User: The target is a DUF192 domain-containing protein from Chitinasiproducens palmae, and the binder is an antibody Fv.

Target sequence: MPYRIICGNRDPSEPDVPSTLFRRAALALSGAAVLATAAVGDAQTIKQPGDFPVVQLTAGMNLIRAEVAATEADREQGLMYRKHLAPNGGMLFVFDDVAGHCFWMKNTEIPLSIAFIRDDGTVTDVDEMQAQTENNHCPTRAIRYALEMNRGWFSQHGIGPGTRIGGLPAPR

Starting design: VH: QVQLTESGPGLVAPSQSLSITCTVSGFSLTEYSVHWVRQPPGKGLEWLVVIWFNGNINYNSALKSRLSISKDNSKSQVFLKMNSLQTDDTAMYYCARLDLDDYWGQGTTLTVSS VL: DIELTQSPATLSVTPGDSVSLSCRASQSIKNYLHWYQQKSHESPRLLIKYATTLESGIPSRFSGSGSGTDFTLSINSVETEDFGMYFCQQNYKRKYTFGGGTKLEIK

How does this design sit on the target?

Model: It has no reliable placement. All the structures and binding outcomes here come from computational prediction, with nothing measured. H: and L: mark the binder's heavy and light chains, and residues without a prefix are the target's. Numbering runs sequentially along each chain. Each variant is compared with the parent, meaning the best design so far.

User: What does H:D99E do in CDR-H3?

Model: Its predicted effect is negative. Glutamate keeps the charge and reaches one carbon farther, but neither version docks convincingly, so no contact explains the drop.

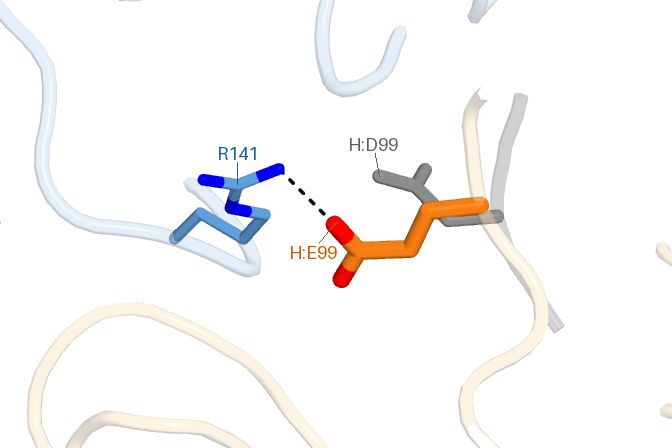
H:D99E near Arg141, with the old side chain in gray, the new one in orange and target residues in blue. Dashes in these pictures mark polar contacts in a single prediction; a bond that most other predictions lack is treated as absent in the text.

User: And L:Y32F, in CDR-L1?

Model: This is computed to be unfavorable. The ring stays and the hydroxyl goes, but with the placement still uncertain, I cannot point to a lost interaction.

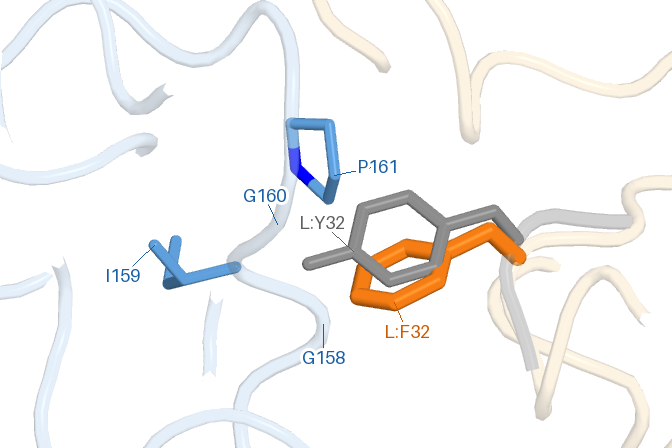
L:Y32F with target residues Gly158 to Pro161.

User: What about its neighbor, L:N31K?

Model: That variant is expected to be a stronger binder, and it becomes the parent. The Fv now takes up a defined position, although L:Lys31 makes no consistent contact with the target. Any benefit from the longer, positive side chain is presumably indirect.

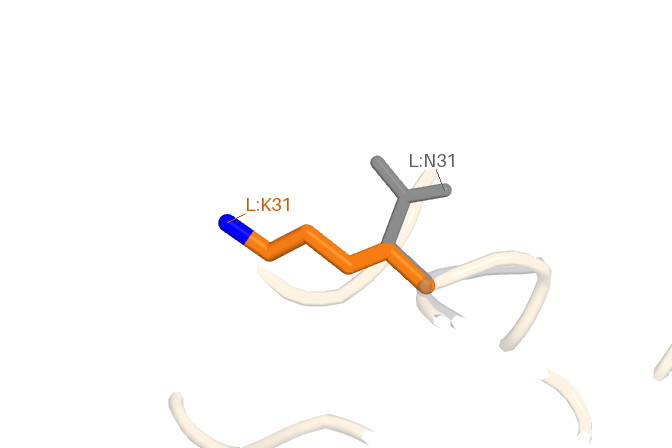
L:N31K, with no target residue close enough to be drawn.

User: How does L:R94K fare in CDR-L3?

Model: The predicted effect is neutral, so the parent stays. L:Arg94 hydrogen-bonds to the backbone of Cys138, whereas lysine only grazes Cys138 and Thr140 as the Fv repositions. Keeping the positive charge may be enough at this stage.

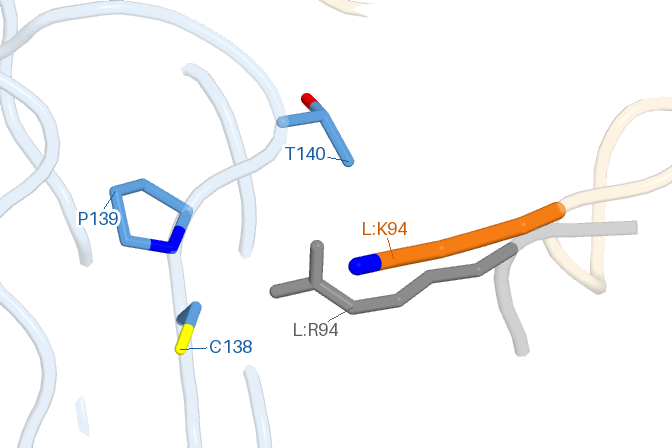
L:R94K beside Cys138, Pro139 and Thr140.

User: What happens with H:E31I in CDR-H1?

Model: The predicted effect is strongly positive, and this variant is the new parent. Glutamate only brushed Val98, Arg141 and Ala142. With the Fv resettled, isoleucine rests against Ala142, and their backbones share a hydrogen bond. A branched nonpolar side chain plausibly suits the small alanine and helps the two main chains meet.

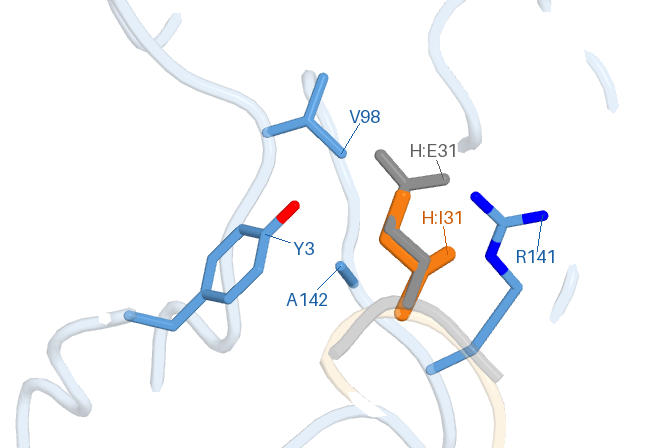
H:E31I among Tyr3, Val98, Arg141 and Ala142.

User: And L:R94M on that parent?

Model: It is expected to be a much weaker binder. Arginine bonds to the Cys138 backbone and lies against Thr140, while methionine lies against Arg10 and Asp11 instead. A new salt bridge from H:Asp99 to Arg141 and contact between H:Leu100 and Thr124 do not compensate. Since lysine was tolerated earlier, the position seems to need a positive, hydrogen-bonding tip.

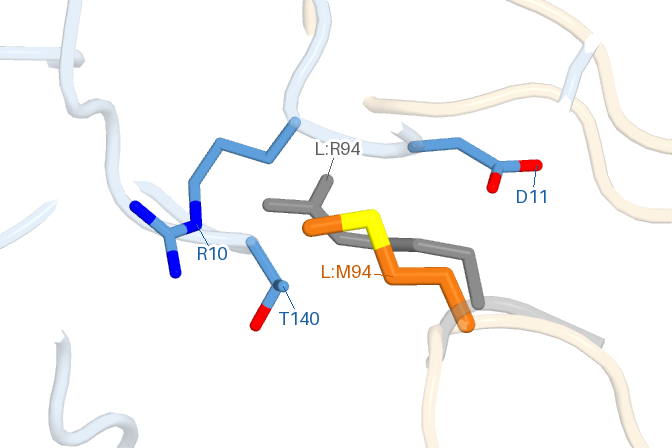
L:R94M with Arg10, Asp11 and Thr140.

User: What does H:T30W bring to CDR-H1?

Model: It is computed to make essentially no difference and is not kept. Threonine skims Ala142, and tryptophan, with the binder somewhat moved, skims Val17 and Ala142. The large ring apparently finds little to bury itself against.

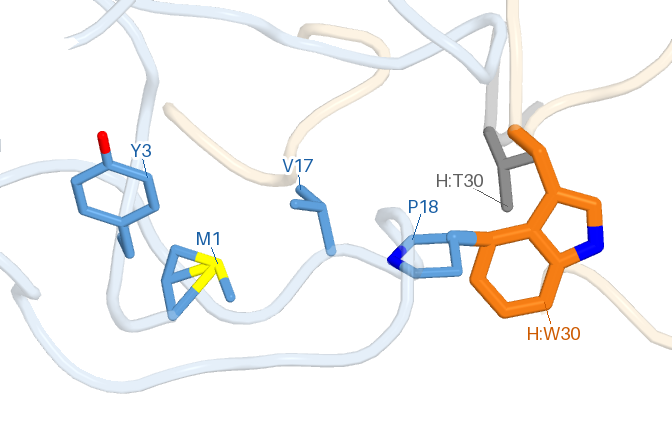
H:T30W near Met1, Tyr3, Val17 and Pro18.

User: How about H:I31L?

Model: The change is computed to be highly unfavorable. Leucine touches Val98 and Ala142, but the backbone hydrogen bond disappears and the Fv moves. H:Tyr32 loses its hold on Arg141, and H:Leu100 gives up Gly162 while gaining Thr124. Leucine branches one carbon farther out than isoleucine, so shape appears to matter beyond hydrophobicity.

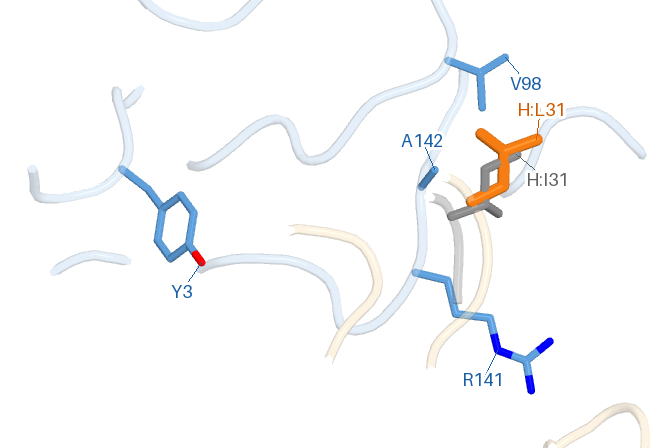
H:I31L with Tyr3, Val98, Arg141 and Ala142.

User: And H:Y32K, one position along?

Model: Here the predicted effect is strongly negative. H:Tyr32 both hydrogen-bonds to Arg141 and lies against it, and with lysine the complex can no longer be placed reliably. Losing the ring and putting a positive charge beside arginine are both likely costs.

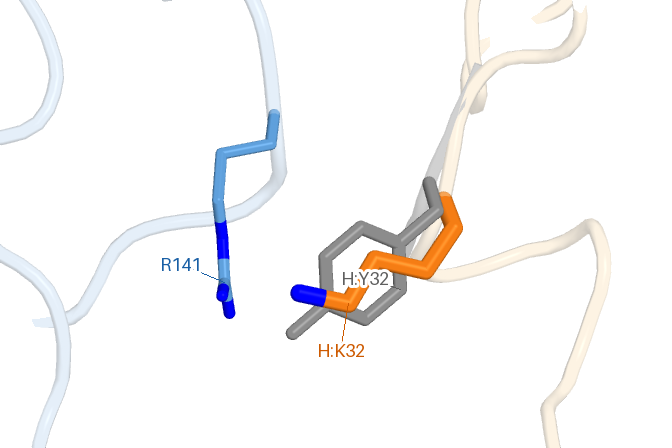
H:Y32K overlaid on the parent's pose, beside Arg141.

User: What comes of H:F53V in CDR-H2?

Model: It is computed to be favorable and is carried forward as the parent. Phenylalanine spreads across Gly100 and the stretch from Pro139 to Ala142, while valine touches only Arg141 and Ala142. Elsewhere, H:Asp99 comes to rest against Arg141, and L:Arg94 gains a salt bridge with Asp127. The smaller side chain may let the other loops seat better.

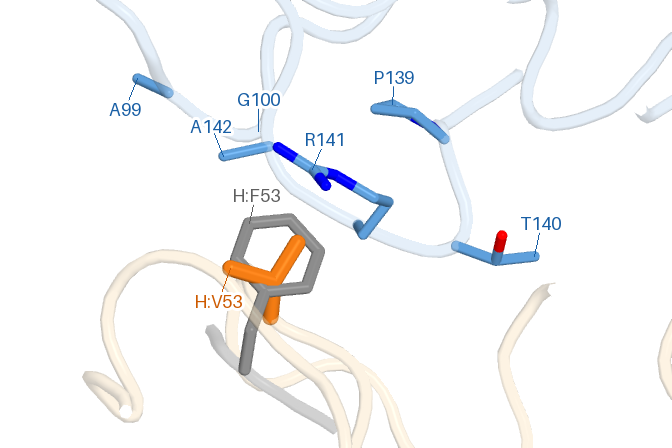
H:F53V with Ala99, Gly100 and Pro139 to Ala142.

User: What if position 32 of the heavy chain takes H:Y32W?

Model: A far weaker binder is expected. Tyrosine's hydrogen bond and close fit with Arg141 give way to an uncertain placement of the whole Fv. Together with the lysine result, this suggests a need for tyrosine's particular size and hydroxyl, which another aromatic ring does not supply.

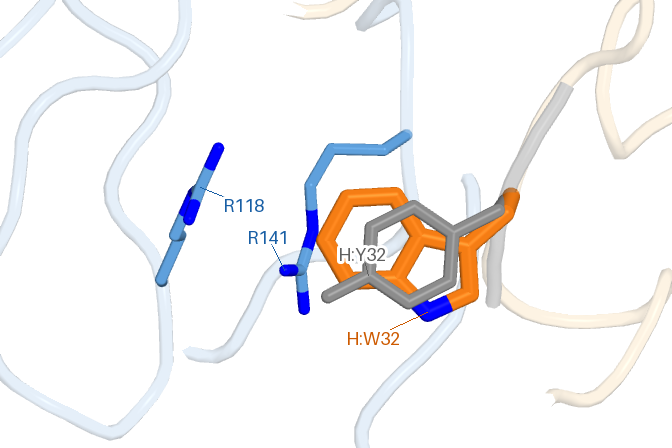
H:Y32W overlaid on the parent's pose, with Arg118 and Arg141.

User: And in the light chain, L:Y32H?

Model: This is computed to be very unfavorable. L:Tyr32 has no persistent target contact in the parent, yet histidine leaves the docking unresolved. The contacts do not explain that. Phenylalanine also did worse here, so tyrosine might support the binder's own loops.

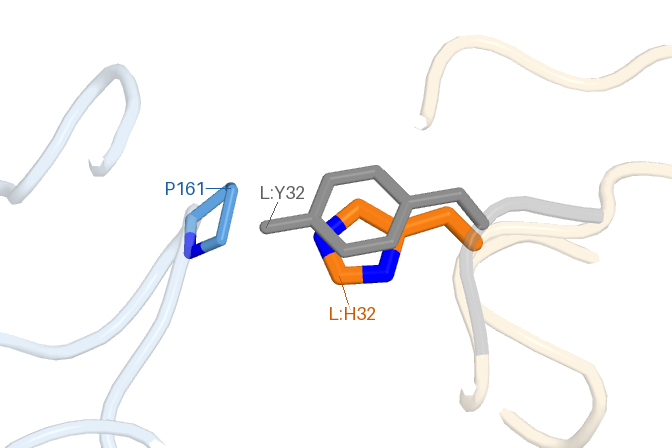
L:Y32H overlaid on the parent's pose, near Pro161.

User: What does H:L100D do in CDR-H3?

Model: Its predicted effect is negative by a wide margin. Leucine nestles against Arg118, Pro161 and Gly162, whereas aspartate keeps only Arg118, now with a salt bridge. The Fv shifts, H:Asp99 pairs with Arg141, and L:Tyr32 reaches Pro161. The new charge pairs probably cannot repay the loss of nonpolar cover over Pro161 and Gly162.

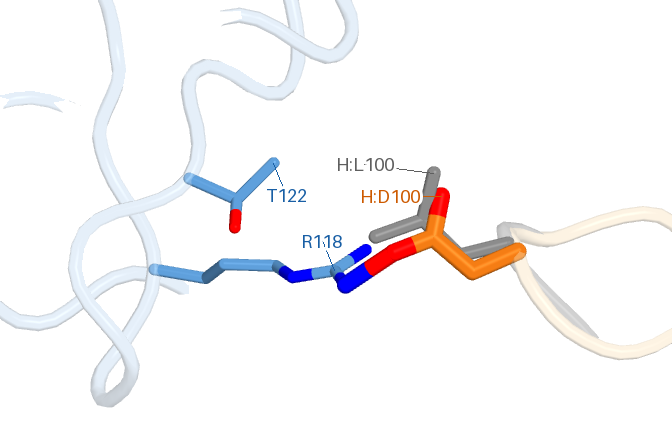
H:L100D with Arg118 and Thr122.

User: How does H:I31K turn out?

Model: It is expected to bind much more weakly. Isoleucine's side-chain contact and backbone bond with Ala142 are gone, along with any dependable placement. A flexible, positive side chain is probably a poor match for a spot next to Arg141.

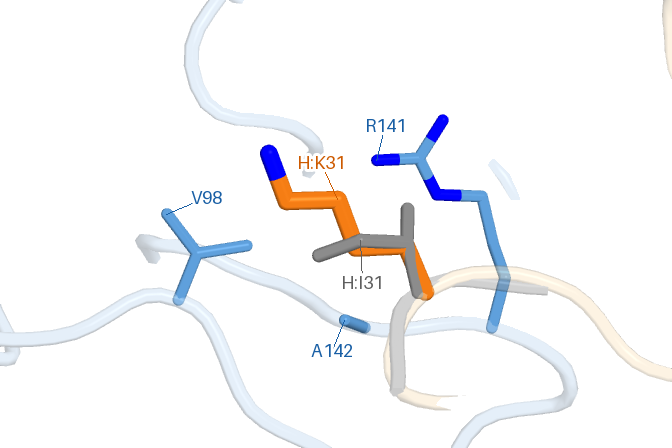
H:I31K overlaid on the parent's pose, with Val98, Arg141 and Ala142.

User: And H:I31P?

Model: Proline is computed to be strongly unfavorable too, again leaving the Fv without a clear position. It restricts the main chain and lacks an amide hydrogen, either of which could disrupt the backbone pairing that isoleucine makes with Ala142.

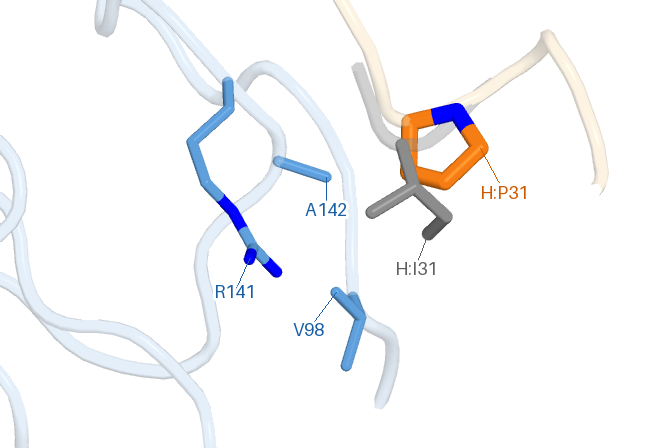
H:I31P overlaid on the parent's pose, with Val98, Arg141 and Ala142.

User: What about L:K30N in CDR-L1?

Model: Predicted binding is about unchanged, and the parent is retained. Lysine forms a salt bridge with Glu128, while asparagine makes no lasting contact, and L:Tyr32 picks up Pro161. The bridge may be worth little, or the new contact may offset its loss.

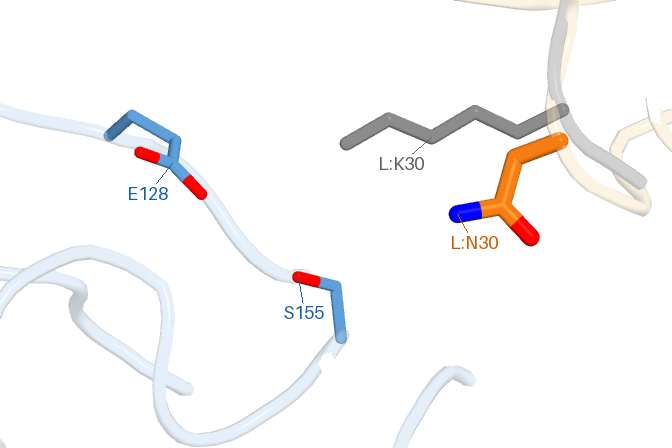
L:K30N near Glu128 and Ser155.

User: Which design comes out best overall?

Model: The one combining L:N31K, H:E31I and H:F53V. It has a confidently modelled interface and is expected to be a far stronger binder than the starting design.

Final design: VH: QVQLTESGPGLVAPSQSLSITCTVSGFSLTIYSVHWVRQPPGKGLEWLVVIWVNGNINYNSALKSRLSISKDNSKSQVFLKMNSLQTDDTAMYYCARLDLDDYWGQGTTLTVSS VL: DIELTQSPATLSVTPGDSVSLSCRASQSIKKYLHWYQQKSHESPRLLIKYATTLESGIPSRFSGSGSGTDFTLSINSVETEDFGMYFCQQNYKRKYTFGGGTKLEIK

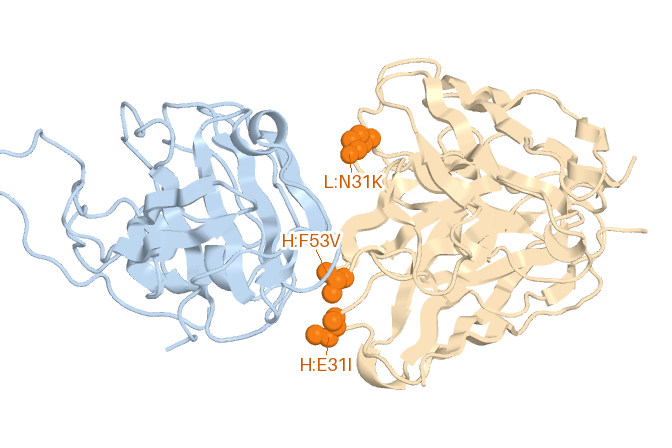
The whole final complex, with the target in pale blue, the binder in pale orange and the side chains that differ from the start as orange spheres.

User: So what does this target want from a binder?

Model: The predictions favor a close fit along the target loop from Cys138 to Ala142. H:Ile31 pairs backbones with Ala142, H:Tyr32 holds Arg141 through its ring and hydroxyl, and compact H:Val53 touches both target residues. H:Ser33 hydrogen-bonds to the Thr140 backbone and H:Trp52 lies against that residue, though no variant tests either.

Around this core, they favor a positive side chain at L:94, where arginine bonds to the Cys138 backbone and bridges to Asp125 and Asp127 on a target strand. Nonpolar H:Leu100 covers Arg118, Pro161 and Gly162, with L:Tyr50 also against Pro161, while H:Asp99 pairs with Arg118 and touches Arg141. In CDR-L1, Lys31 and Tyr32 are preferred despite lacking steady contacts. H:30 and L:30 tolerate the changes tried.

The predictions argue against charge, proline or even leucine at H:31, lysine or tryptophan at H:32, a bulky ring at H:53 and methionine at L:94. They also argue against trading the nonpolar contacts of H:Leu100 for a salt bridge.